Side chain replacements in a nanobody against a Pontibacter STAS/SEC14 protein

A glutamate on an otherwise largely hydrophobic stretch of helix was the most distinctive residue at this site on the target, a STAS/SEC14 domain-containing protein from Pontibacter. Nothing was measured experimentally; all structures and binding effects are computational predictions.

Target sequence: MTKIAELTSATGKTFLTIAYDAANNWIYNNWIGYVSPENVKLGSIAVLEAFQTHQTPYGLNDNQELVGRWDEAVDWIEQVWMPQAAAAGLRCYAHVTNQESFAAASAAEMESRTNGLFQMRIFGDMDSAKTWLKECQKSES

Starting nanobody: QLQLVESGGGLVQAGGSMRLSCAASRNINLTPVGWHRQAPGKQRELVAKIMLESLDYADSVKGRFTISRDNTKNTVYLQMNSLKVEDTAVYYCAAYYIIDEKTYWGQGTQVTVSS

In silico complex, binder last:
């Protein structure tokens, strides 16, 4: 994978790395530690920049090292970020979560969260997420 | 690359209103944009910033200035009401690219508020 960016908090701690996986043609995001609501917004906008730069509609969002909950940011992500990501061409976005969020949700529930703008799924492990993204790529070719 | 062009400046009486425009040469709908100003002999200061739907204002302009965006025109606006002589400055539009760590600046537009 080719590193695109490393974002640090005001205290100098890395909270997000962004890479392009050329072999699989997706953007890989790794969120690390506690991330303030402001840094969730900043990181999410940087992720949109990465999608536009590499013109890939596929993303793998790794939350396995994320600490705490994004309760204050969820509404902003759903109401603001997701429509903008869809407009930027996002098609399939896989999340890998820790135990603090749902490991899976129904397809209808995920589509409701995105308002049908793109496909989004939540997984408890990386292999399942990668398999789903590969299936998404085949259905679009 | 990205070009930003400010317009709408000029001479206005104190208490008046003026709207500045920042036209971008390409789509900036996802890009954070700010208005800065520099008065004679002073440092350039942030006046207003828009980041998707998040708005931020300098204390000196809160309630008088409004930043907004027209995504269909790749244009960001600064509506300035209740203008004061202290608002006299060159106003610059800036776009901030997070991954590239690059800021694009316009050339500026003069705003002069007469008493």

Numbering runs sequentially along each chain, with no antibody scheme. The glutamate, target E49, hydrogen bonded to the backbone of binder I98 and I99 in CDR3. Binder L30 and P32 in CDR1, and M51 through S54 in CDR2, met target residues including I45, L48, W76, V80 and Q84. This design served as the first lead.

Compared with the start, the binder carrying E53->I/I98->W showed a predicted loss of affinity. Binder E53 had rested on target V80, and I98 on target L42, I45 and A46. The variant could not be placed reliably. Tryptophan may have been too bulky against the helix, but the two replacements were not separated.

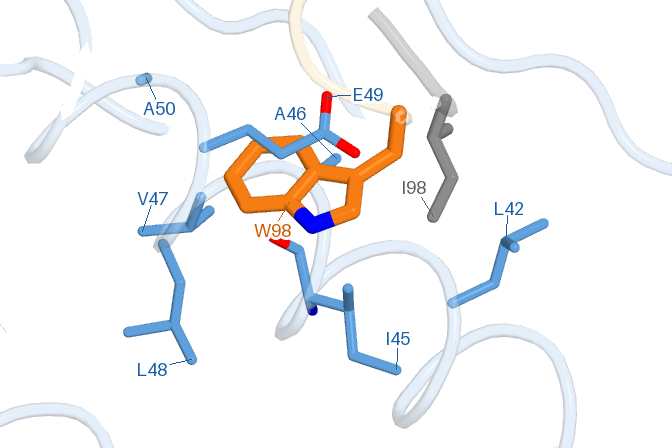
I98->W overlaid on the earlier pose, with the old side chain gray, the new one orange, and target residues including L42, I45 and A46 blue. Each close-up shows one of several predicted models, with close polar atoms joined by dashes; the text counts only contacts that most of the models share.

The L52->E/E53->Y variant was predicted to be far looser than the current lead. Both CDR2 residues had touched target V80, and L52 also reached target I45 and W76. No dependable pose emerged. Putting a carboxylate on that greasy patch was a plausible cost, though the tyrosine may have contributed.

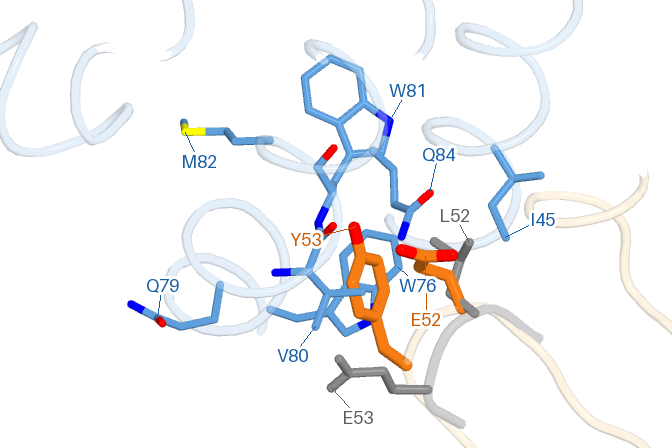
L52->E/E53->Y overlaid on the earlier pose, near target I45, W76 and V80.

With M51->T/Y97->S, the modelled binder appeared to bind far more tightly, and it became the current lead. Binder Y97 had only grazed target E49, whereas S97 hydrogen bonded to it. In CDR2, T51 gave up the methionine's contact with target I45.

The pose also shifted. Binder R26 reached target T53, and binder N27 and N29 hydrogen bonded to target Q84, while CDR2 let go of target V80 and K41. A small hydroxyl side chain may have let CDR3 settle around the glutamate, but neither replacement can take the credit alone.

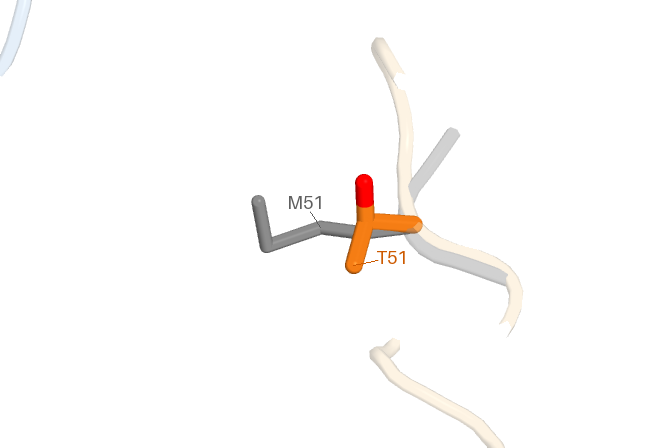
M51->T with the old binder overlaid on the new pose, and no target residue near enough to draw.

Against the new lead, the binder carrying L30->Q showed a large predicted loss of affinity. The leucine had sat against target I45, L48 and Q84, and the variant had no trustworthy pose. A polar amide was probably a poor partner for the two aliphatic side chains.

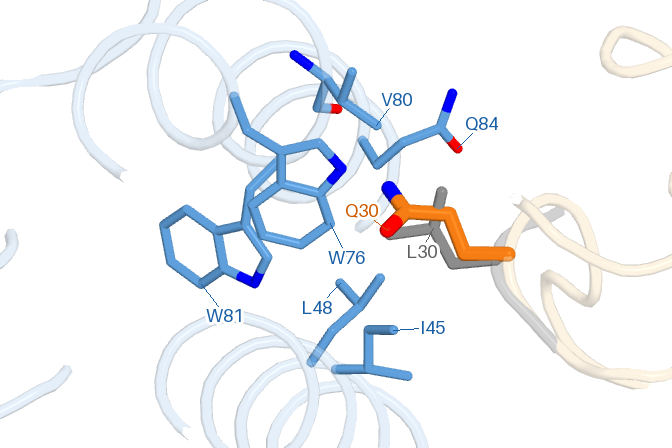
L30->Q overlaid on the earlier pose, near target I45, L48 and Q84.

The R26->S/L52->I variant was computed to be looser than the current lead. Binder I52 lay against target W76 and V80, where leucine had only brushed I45 and W76, and binder I99 picked up target A50. However, S26 lost the contact with target T53, and binder N27 lost its bond to target Q84. The CDR1 losses may have outweighed the added packing.

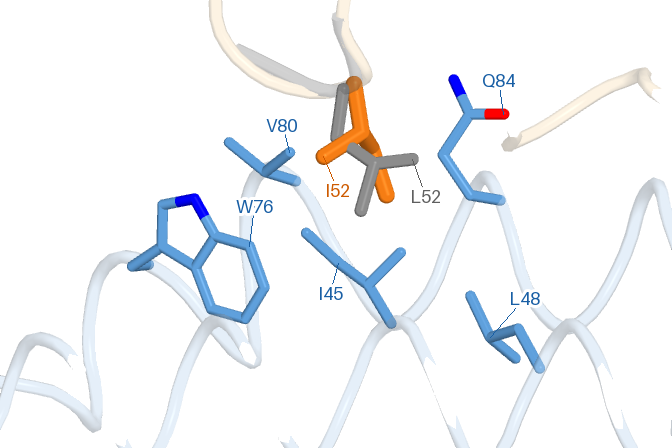
L52->I with the old binder overlaid on the new pose, near target I45, W76 and V80.

With N27->M/I98->N, the binder was predicted to bind less tightly. M27 traded a hydrogen bond to target Q84 for packing against target Q52, Q84, A87 and A88. N98 kept the backbone bond to target E49 and the contact with A46, but lost L42 and I45. Uncovering that hydrophobic surface seemed the likelier cost.

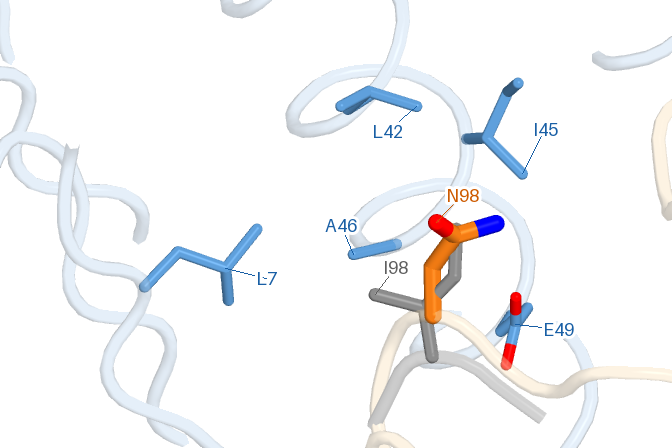
I98->N beside target L42, I45, A46 and E49.

Relative to the current lead, the binder carrying L30->Q/I99->V showed a large drop in computed affinity. Binder L30 had covered target I45, L48 and Q84, and I99 had met target I4, A5, A46 and E49. The new pose was too uncertain to interpret. Since Q30 alone had already caused a large drop, this said little about valine.

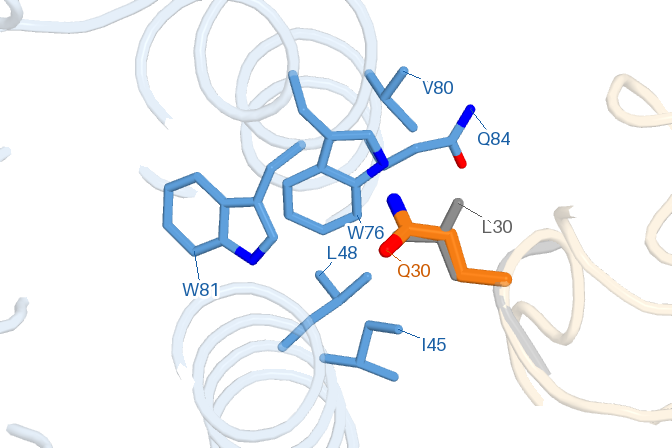
L30->Q overlaid on the earlier pose, among target I45, L48, W81 and Q84.

The N29->D variant was predicted to be about level with the current lead and was not kept. Aspartate still hydrogen bonded to target Q84, although the asparagine's packing there was gone. The target's amide can donate to either side chain, which may explain the tolerance.

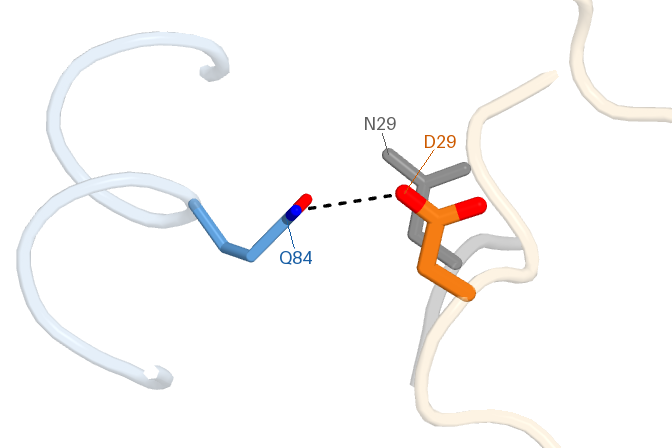
N29->D beside target Q84.

With N29->Q/Y96->F, the modelled binder appeared to bind about as tightly, so the lead stood. Q29 touched target Q84 without the hydrogen bond, and F96 skimmed target E49 just as tyrosine had. Together with the aspartate result, this suggested that binder position 29 did not depend on one particular interaction.

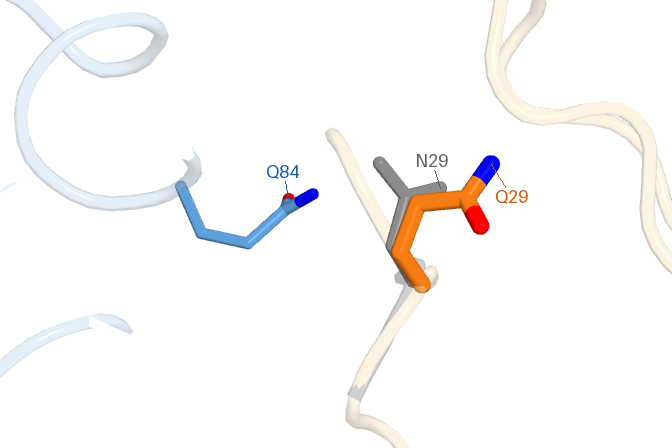
N29->Q beside target Q84.

Compared with the current lead, the binder carrying I98->N alone showed a large predicted loss of affinity. Isoleucine had covered target L42, I45 and A46, and with asparagine no convincing pose was found. This pointed to a need for nonpolar bulk. The milder loss alongside N27->M suggested that the methionine had partly compensated.

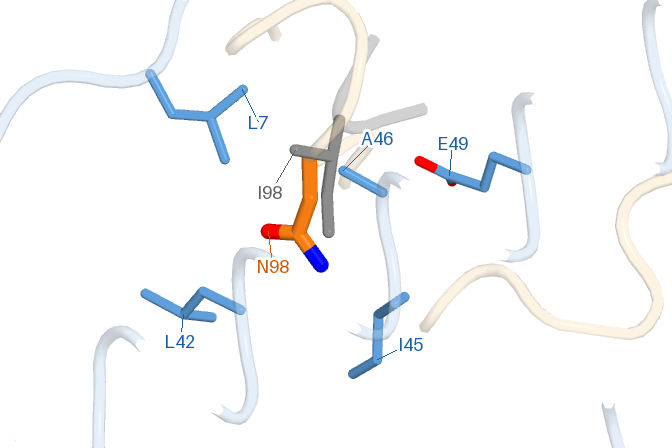
I98->N near target L7, L42, I45 and A46.

The S97->N/I98->W variant was computed to be far looser than the current lead. It altered both the serine bonded to target E49 and the isoleucine lying on the same helix, and it could not be positioned with confidence. Crowding by two larger side chains was a reasonable guess, though tryptophan was never tried alone.

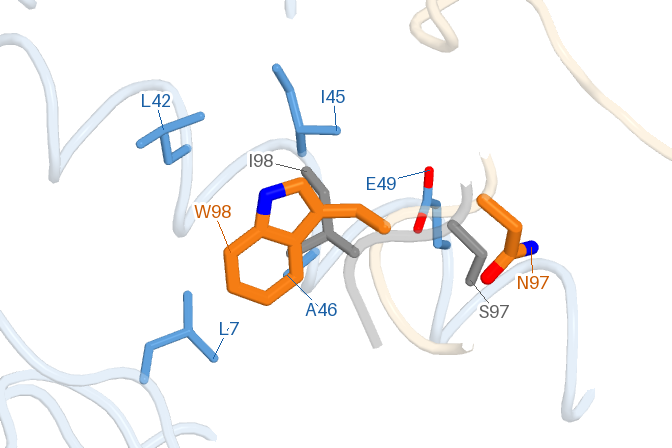
S97->N/I98->W beside target L42, I45, A46 and E49.

With I99->L, the binder was predicted to bind more tightly, and it became the current lead. Leucine kept the backbone bond to target E49 and the contacts with target I4, A5, A46 and E49, and added A50. Branching one carbon farther from the backbone probably suited this space between strand and helix.

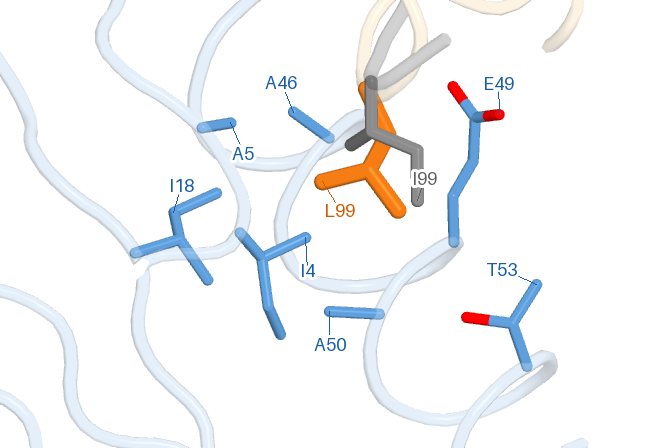
I99->L among target I4, A5, A46, E49 and A50.

Against that lead, the binder carrying L30->T/I98->Y showed a loss of predicted affinity. Y98 kept the isoleucine's contacts, but T30 held only target L48 and Q84, where leucine had by now also reached I45, W76 and V80. Binder R26 left target T53, and binder N27 and N29 lost their bonds to target Q84. New contacts, from binder N27 to target Q52 and from CDR2 to target W76 and V80, evidently did not compensate. The shorter threonine was the likelier cause, though it was not isolated.

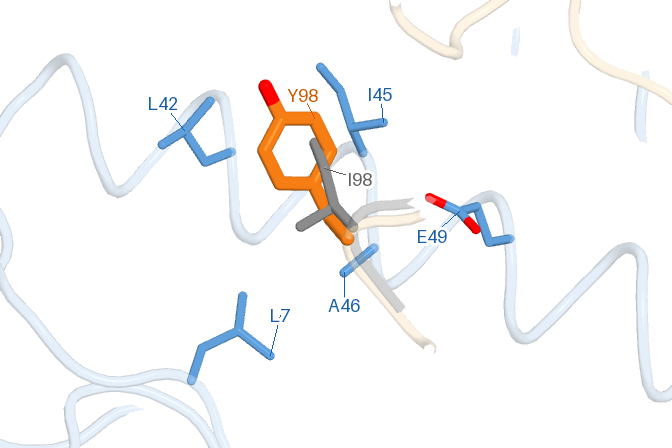
I98->Y beside target L42, I45, A46 and E49.

The E101->K variant was predicted to be on par with the current lead and was not kept. This CDR3 glutamate had made only glancing contact with target E6, while lysine hydrogen bonded to the E6 backbone. The new bond apparently counted for little by itself.

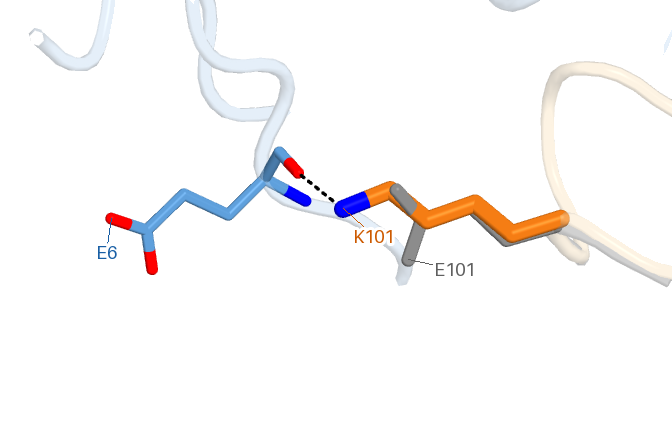
E101->K beside target E6.

With D100->N/E101->K, the modelled binder appeared to bind more tightly, and both replacements were carried forward. K101 again bonded to the backbone of target E6, and binder R26 lost its contact with target T53. The difference from the previous variant was N100, yet neither it nor D100 touched the target consistently, so the contacts did not explain the gain. Removing another negative charge near target E6 and E49 may have helped.

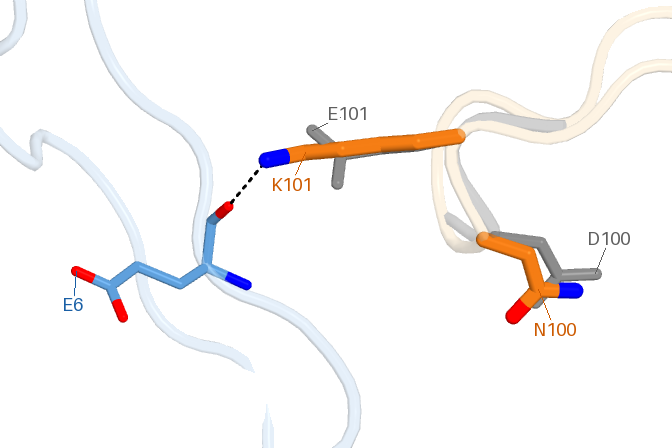
D100->N/E101->K beside target E6.

In comparison to the current lead, the binder carrying N27->Y/S97->K showed a predicted loss of affinity. Where N27 had lightly brushed target Q52 and Q84, Y27 hydrogen bonded to both and reached A87 and A88. K97, however, lay against target E49 without the serine's hydrogen bond. Binder R26 lost the salt bridge to target E49 and the bond to Q52 that it made in the lead, and binder K101 lost its bond to target E6. The long lysine may have disrupted the arrangement around E49 despite its complementary charge.

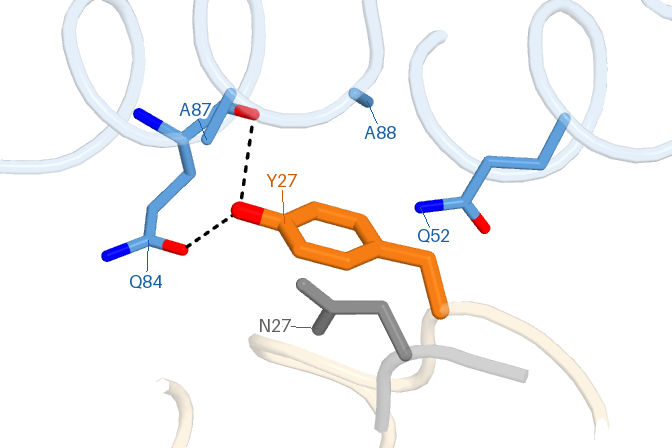
N27->Y beside target Q52, Q84, A87 and A88.

The best design overall carried M51->T/Y97->S/I99->L/D100->N/E101->K. It had a confidently modelled interface and was predicted to bind far better than the start.

Final sequence: QLQLVESGGGLVQAGGSMRLSCAASRNINLTPVGWHRQAPGKQRELVAKITLESLDYADSVKGRFTISRDNTKNTVYLQMNSLKVEDTAVYYCAAYSILNKKTYWGQGTQVTVSS

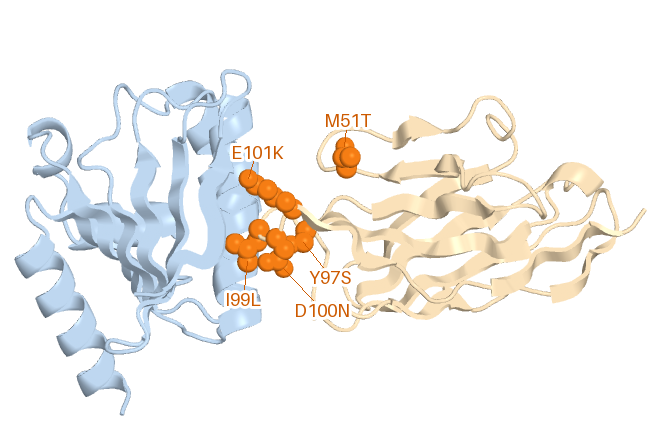
The final complex, with the target pale blue, the binder pale orange, and side chains that differ from the start as orange spheres.

For this target, the predictions favored a binder that surrounded target E49 with partners: the backbone of binder residues 98 and 99, a small hydroxyl at 97, and an arginine at 26. Aliphatic side chains carried the packing, with binder L30 against target I45, L48, W76, V80 and W81, binder I98 over target I45 and A46, and binder L99 between strand and helix. Binder position 29 tolerated several polar residues facing target Q84, and asparagine with lysine was preferred to the acidic pair at binder 100 and 101.

The predictions argued against polar amides at binder 30 and 98. Less firmly, since these came only in pairs, they also disfavored threonine at 30, large aromatics at 98, asparagine or lysine at 97, glutamate at 52, and giving up the arginine at 26.